Scientist: The target is the plasmid stabilization system protein ParE from Sphingobacteriaceae: MSLSIFYTPTAKETLTAVYSFIEGKFGRHSADKFLLKAERTIAVVGKQPFLFRASAIDTQIRIALVTKQCSLFYLVRDSSVHLLFFWDNRQEPI

The starting nanobody, numbered sequentially along its chain, is: QVQLVESGGGLVQAGGSLRLSCAASGFTFRIKFMNWFRRAPGKEREFVAAINTRTGRAFYTDSVQGRFTISRDHAKNTVSLQMNSLRPEDTAVYYCAASTDPWDPNSVYWGQGTRVTVSA

A model of the two together, with the target as the first chain:
Amino acid sequence: MSLSIFYTPTAKETLTAVYSFIEGKFGRHSADKFLLKAERTIAVVGKQPFLFRASAIDTQIRIALVTKQCSLFYLVRDSSVHLLFFWDNRQEPI
Amino acid sequence: QVQLVESGGGLVQAGGSLRLSCAASGFTFRIKFMNWFRRAPGKEREFVAAINTRTGRAFYTDSVQGRFTISRDHAKNTVSLQMNSLRPEDTAVYYCAASTDPWDPNSVYWGQGTRVTVSA
């Protein structure tokens, strides 16, 4: 059974920001591939919330690798997963 | 290498406000995220809010969204948590935490905590 997925406002903002950054730098095809990978990753997280490594700060905050450059931080609750934000692993502006 | 000191906790009536502060010292330029966590009596520590130190973007747990605001004063290396519309269930010890590398447990720093009590 998949847990419910909730987007925080910051997760929505940062997903859009990463998409726009990739589109501007590498073109729409690359940005669309990123979005597809993000959607697939979110689906996996809903089905297997503990598959990805825990963050160093909290075992309930997990870090999924969407791409080599972009991670998704999410919070696992009893019956839900809360998407916190997307983050560039190399500290590129997002 | 990073030291964190919280302040601003206290007793307040429901519906009231409090502002917590967390002063960071040491190698503060390496901090990627500043965070607030809380531990209510008999409960595990839970995430409250965080701020990305480079972009200023903030994110919150659902129960405080719209009531709490995390902010950073870059010049003073201070992170604040403005807590409005406080409820008795917000009663907890509030901890400031900083992370310089989200993957490395040795890169996480904690303050001592500051107690917040919200009376009915």

Colleague: The structures and outcomes here are computed predictions, plausible but unverified by measurement.

Scientist: Binder P102, in CDR3, rests against target F73 and shares a backbone hydrogen bond with target A56. Does P102→M make the binder stick better?

Colleague: No, predicted binding is worse, so the starting design remains the parent. The candidate has no reliable placement on the target. Proline's ring may hold the loop in shape for that bond.

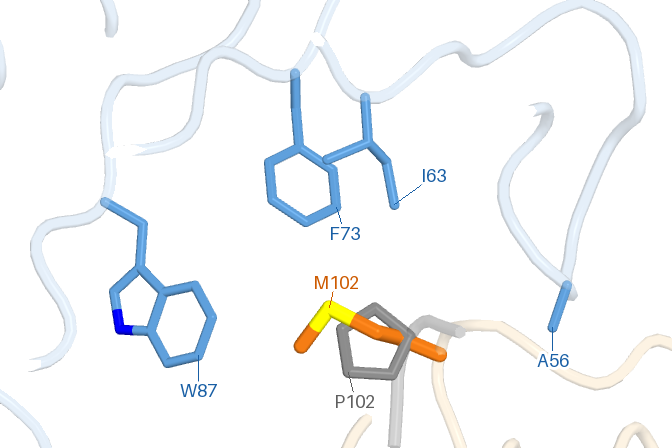
P102→M, with the old side chain gray, the new one orange, and target A56, I63, F73 and W87 blue. These views use one predicted model apiece and draw its polar contacts as dashes; a bond that most other predictions lack is treated as absent in the text.

Scientist: Its neighbor D101 only grazes target A56. Does D101→M help or hurt?

Colleague: It hurts predicted binding badly, and no convincing complex emerges. So slight a contact doesn't explain the loss; perhaps aspartate supports the loop's own conformation.

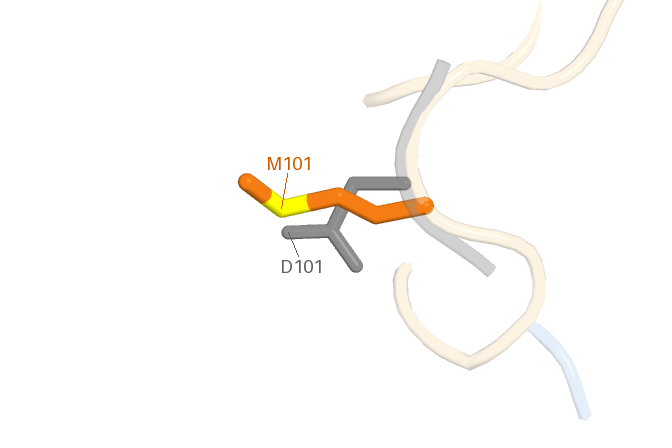
D101→M, laid onto the parent's pose.

Scientist: V108, also in CDR3, lies against target A56 and I57. Will V108→S let the binder engage more strongly?

Colleague: No, less strongly in the prediction, with its position left uncertain. Small, polar serine probably covers this hydrophobic patch poorly.

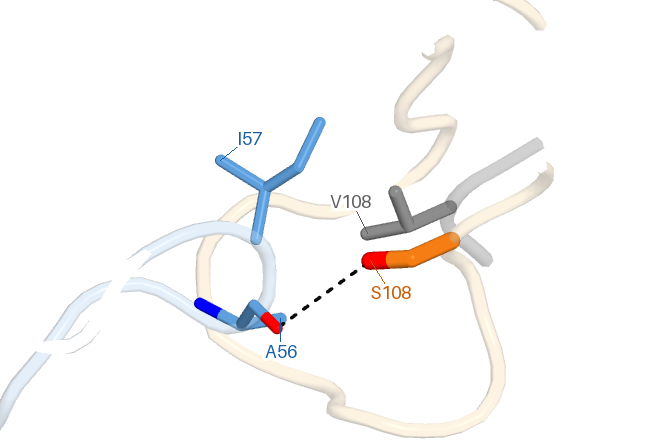
V108→S beside target A56 and I57.

Scientist: Back at binder P102, with its contacts to target A56 and F73, does P102→G improve binding?

Colleague: No, modelled binding is far worse, without a dependable pose. Glycine likely sacrifices both the ring's packing surface and its backbone restraint.

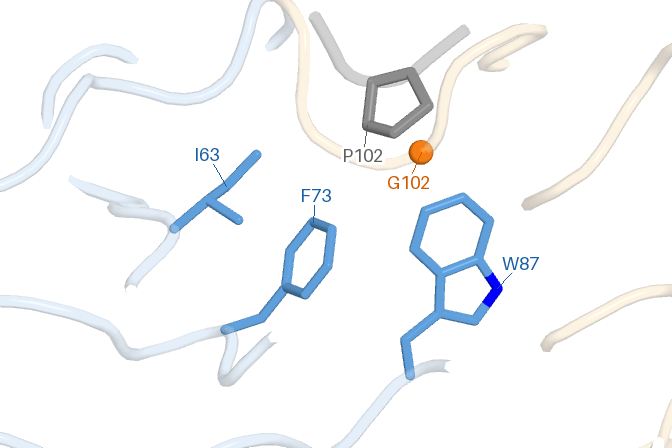
P102→G on the parent's pose, with target I63, F73 and W87.

Scientist: F33, in CDR1, sits against target F85 and W87. Does F33→Q help or hurt?

Colleague: It is predicted to hurt, and the binding geometry becomes unclear. A flexible, polar amide is presumably a poorer partner for two aromatic rings than phenylalanine.

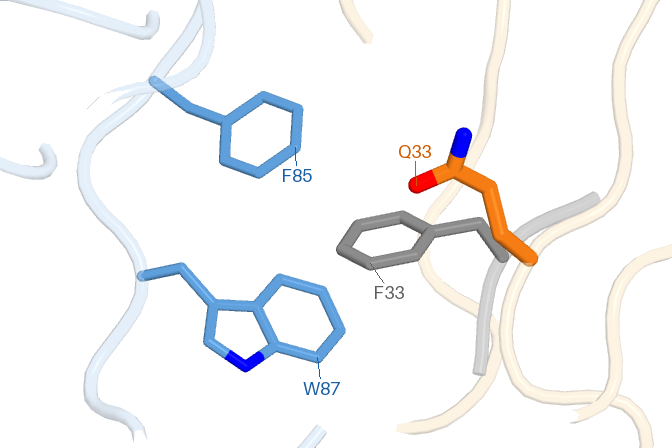
F33→Q with target F85 and W87.

Scientist: R54, in CDR2, hydrogen-bonds to target Q91. Will R54→Y strengthen engagement?

Colleague: No, it is expected to weaken it, and no trustworthy pose appears. Tyrosine may be unable to reproduce arginine's flexible reach and multiple hydrogen-bond donors.

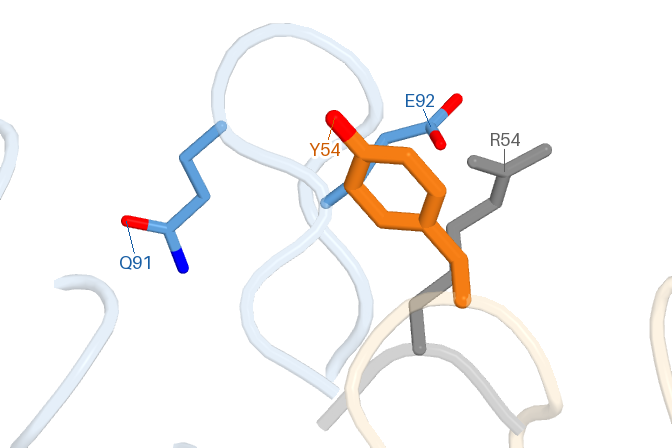
R54→Y near target Q91 and E92.

Scientist: Binder R57, in the same loop, leans on target T14. Does R57→I make the binder stick better?

Colleague: Yes, predicted binding improves, and this becomes the parent. Isoleucine keeps the contact, plausibly suiting threonine's methyl group with a compact, nonpolar side chain. Elsewhere, binder N52 gains a hydrogen bond to target E92, which binder T55 now touches too. Binder D62 trades its hydrogen bond to target H82 for a salt bridge with target R77.

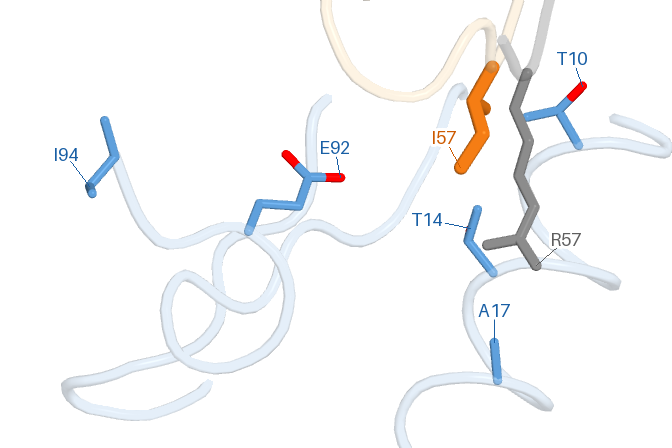
R57→I among target T10, T14, A17, E92 and I94.

Scientist: With CDR2's N52 now bonded to target E92, does N52→F help or hurt?

Colleague: It hurts greatly in the prediction, leaving no credible arrangement. Phenylalanine's side chain cannot make that hydrogen bond, and its rigid ring may not fit.

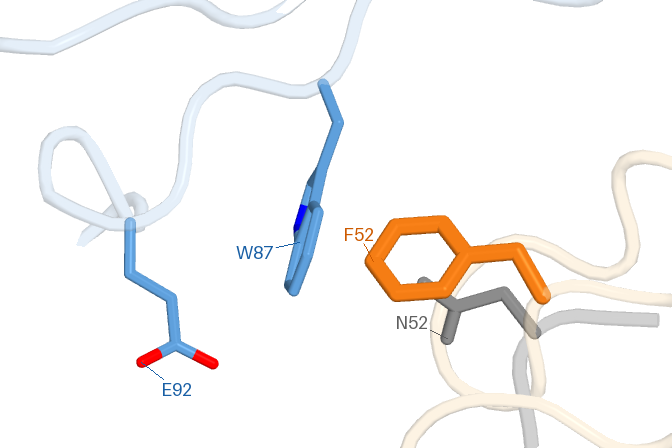
N52→F with target W87 and E92.

Scientist: A58, in CDR2, hydrogen-bonds through its backbone to target T10. Will A58→Y let the binder engage more strongly?

Colleague: No, far less strongly, as modelled. That bond survives and binder I57 reaches target F85, but binder N52 loses its bond to target E92, and framework W110 leaves target I57. The bulky ring may shift how the binder sits.

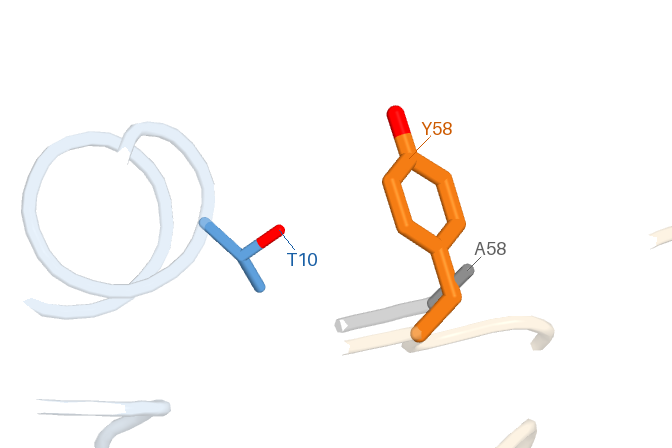
A58→Y beside target T10.

Scientist: T55, in CDR2, touches target E92. Does T55→R improve binding?

Colleague: Yes, computed binding improves, so T55→R joins R57→I in the parent. Arginine lies against target W87 and E92, where a long, positive side chain plausibly suits an aromatic ring and an acid. Binder K32 gains a hydrogen bond to the target's I94 backbone, and binder I57 meets target F85. Binder N52 exchanges its bond to target E92 for contact with W87, while binder F59 loses target T10.

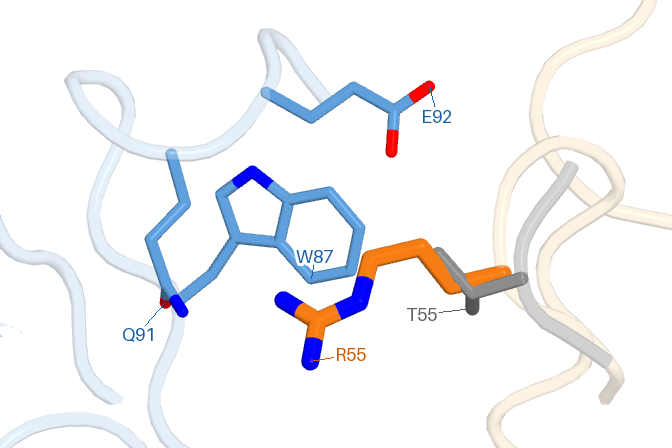
T55→R with target W87, Q91 and E92.

Scientist: Binder V108 still covers target A56 and I57. Does V108→T help or hurt?

Colleague: Neither, by the prediction, so valine stays. Threonine only brushes target A56, but binder F33, F47 and F59 pick up target I57. Binder K32 loses its bond to target I94, and binder P102 loses target F73. Threonine's valine-like branching may explain why it is tolerated where serine is not, although their parents differ.

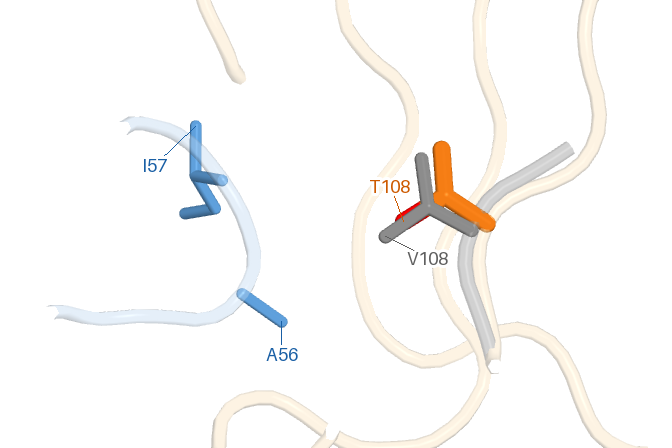
V108→T beside target A56 and I57.

Scientist: Binder R54 now lies against target E92 and forms a salt bridge with it. Will R54→L strengthen engagement?

Colleague: No, predicted engagement is weaker. Leucine still touches target E92 but cannot pair with its charge, a likely cause. Binder K32 and N52 also lose their respective contacts with target I94 and W87.

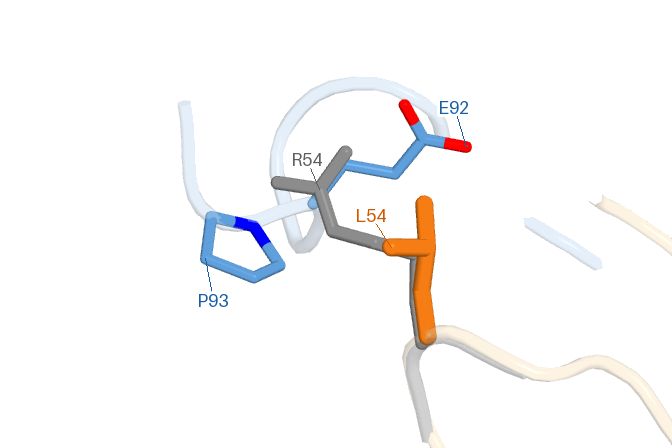
R54→L near target E92 and P93.

Scientist: Binder A58 has that backbone bond to target T10. Does A58→L make the binder stick better?

Colleague: No, predicted binding is much worse, with no settled pose. Since tyrosine also fares badly, this position probably needs a small side chain.

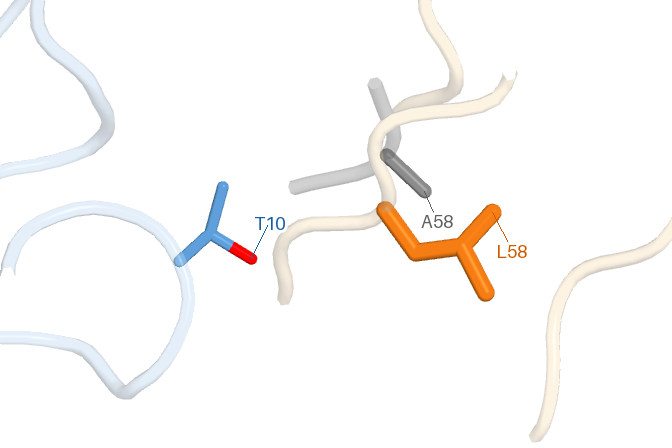
A58→L beside target T10.

Scientist: Binder N52 currently rests on target W87. Does N52→E help or hurt?

Colleague: It helps predicted binding greatly and is carried into the parent. Glutamate contacts both target F85 and W87, perhaps because its extra methylene extends along the rings. Binder F33 gains contacts with target F73 and W87, and binder R54 bonds to the target's D88 backbone. Binder K32 and F33 let go of target I94.

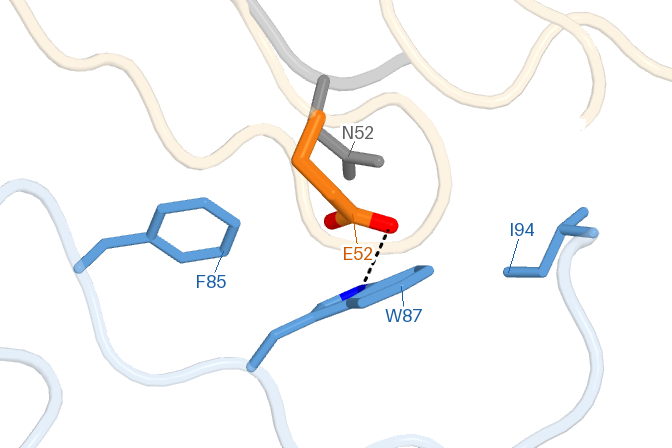
N52→E with target F85, W87 and I94.

Scientist: W103, in CDR3, presses against target R53 and I63. Will W103→N let the binder engage more strongly?

Colleague: No, far less strongly in the prediction, and the binder cannot be placed reliably. Asparagine likely lacks the broad surface with which tryptophan spans both residues.

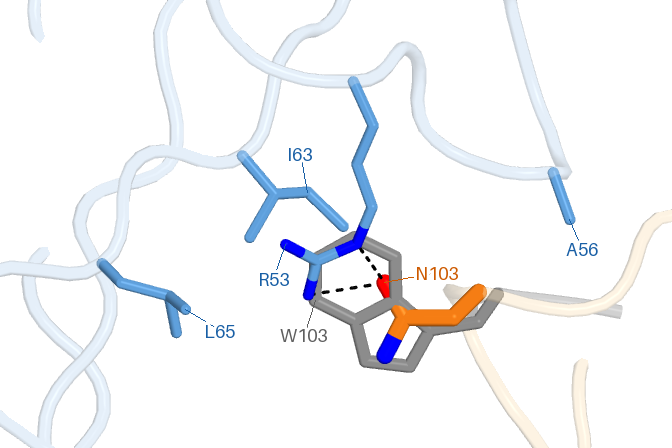
W103→N among target R53, A56, I63 and L65.

Scientist: Binder E52 lies along target F85 and W87. Does E52→D improve binding?

Colleague: No, modelled binding is far worse. Aspartate hardly reaches target W87, and binder F33 and P102 both lose that ring, though binder R54 gains a bond to the target's N89 backbone. The charge is unchanged, which suggests that glutamate's length matters.

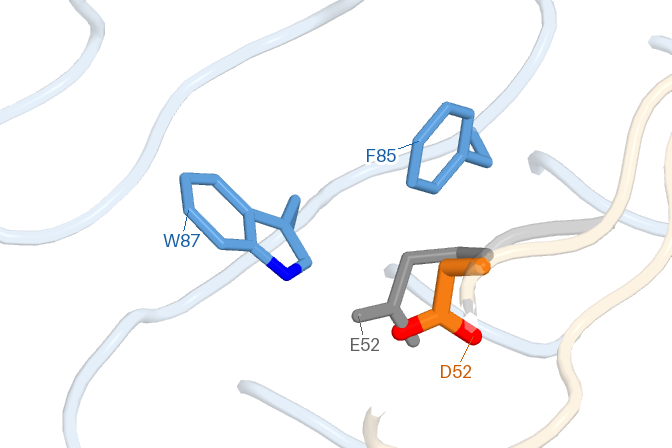
E52→D with target F85 and W87.

Scientist: D104, in CDR3, just skims target A56. Does D104→Y help or hurt?

Colleague: Neither, as computed, so the parent stands. Tyrosine makes the same marginal contact, its ring apparently finding nothing more to hold.

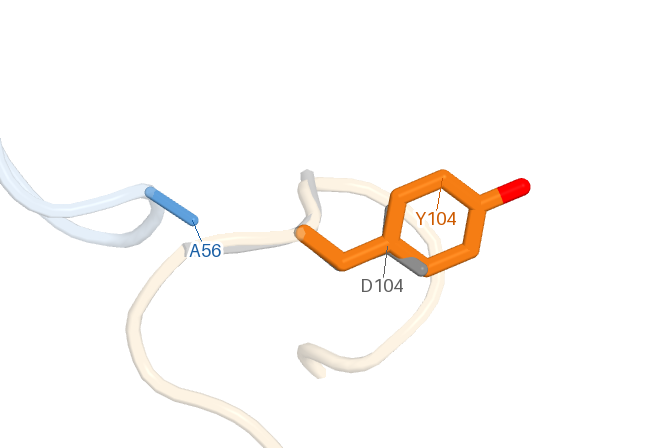
D104→Y near target A56.

Scientist: From that same glancing contact with target A56, will D104→K strengthen engagement?

Colleague: No, predicted binding is about as strong, and aspartate stays. Lysine also scarcely meets the target, so charge seems to matter little here.

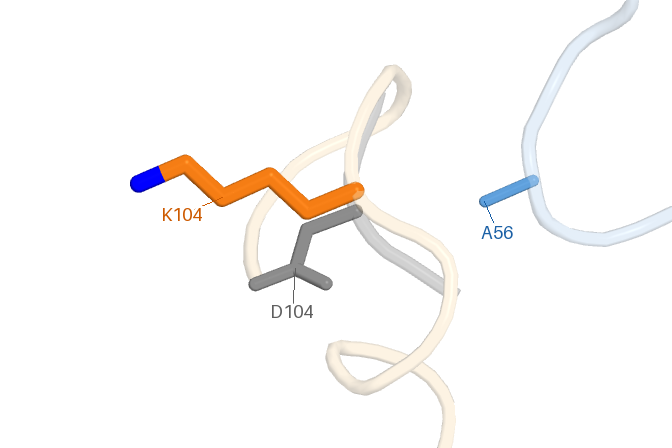
D104→K near target A56.

Scientist: Which candidate ranks best overall?

Colleague: The one carrying N52→E + T55→R + R57→I. It has a confidently modelled interface and is predicted to bind far better than the start: QVQLVESGGGLVQAGGSLRLSCAASGFTFRIKFMNWFRRAPGKEREFVAAIETRRGIAFYTDSVQGRFTISRDHAKNTVSLQMNSLRPEDTAVYYCAASTDPWDPNSVYWGQGTRVTVSA

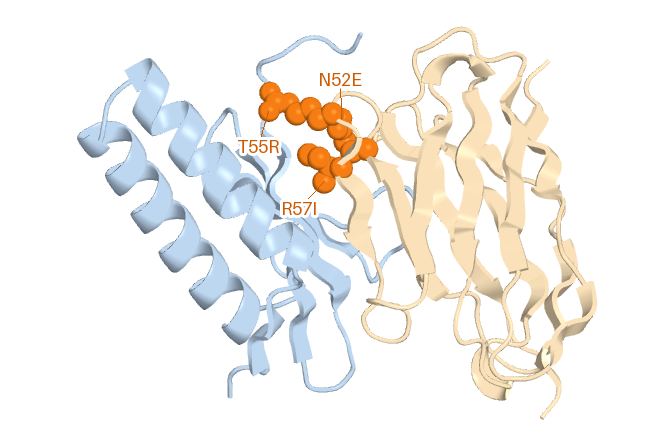
The whole final complex, with the target pale blue, the binder pale orange, and side chains that differ from the start as orange spheres.

Scientist: What does this target want from a binder?

Colleague: The predictions favor close packing over target F73, F85 and W87, shared among the binder's aromatic F33 and F59, rigid P102 and long E52. Compact, hydrophobic binder I57 bridges target T14 and F85, while the large ring of binder W103 covers target R53 and I63. The target's own I57 is surrounded by binder N35, F37, W110 and a branched residue at 108, either valine or threonine.

For the target's polar loop from D88 to E92, they favor arginines at binder positions 54 and 55. The backbones of binder A58 and P102 bond to target T10 and A56. Framework T61 and D62 engage target R77, though no substitution probes that pair.

They argue against bulk at binder position 58, a ring or a shorter acid at 52, leucine or tyrosine at 54, and serine at 108. They also favor keeping binder F33, P102 and W103. A faint contact is no guarantee that a residue is free to change: binder D104 accepts tyrosine or lysine, whereas methionine in place of D101 carries a large predicted cost.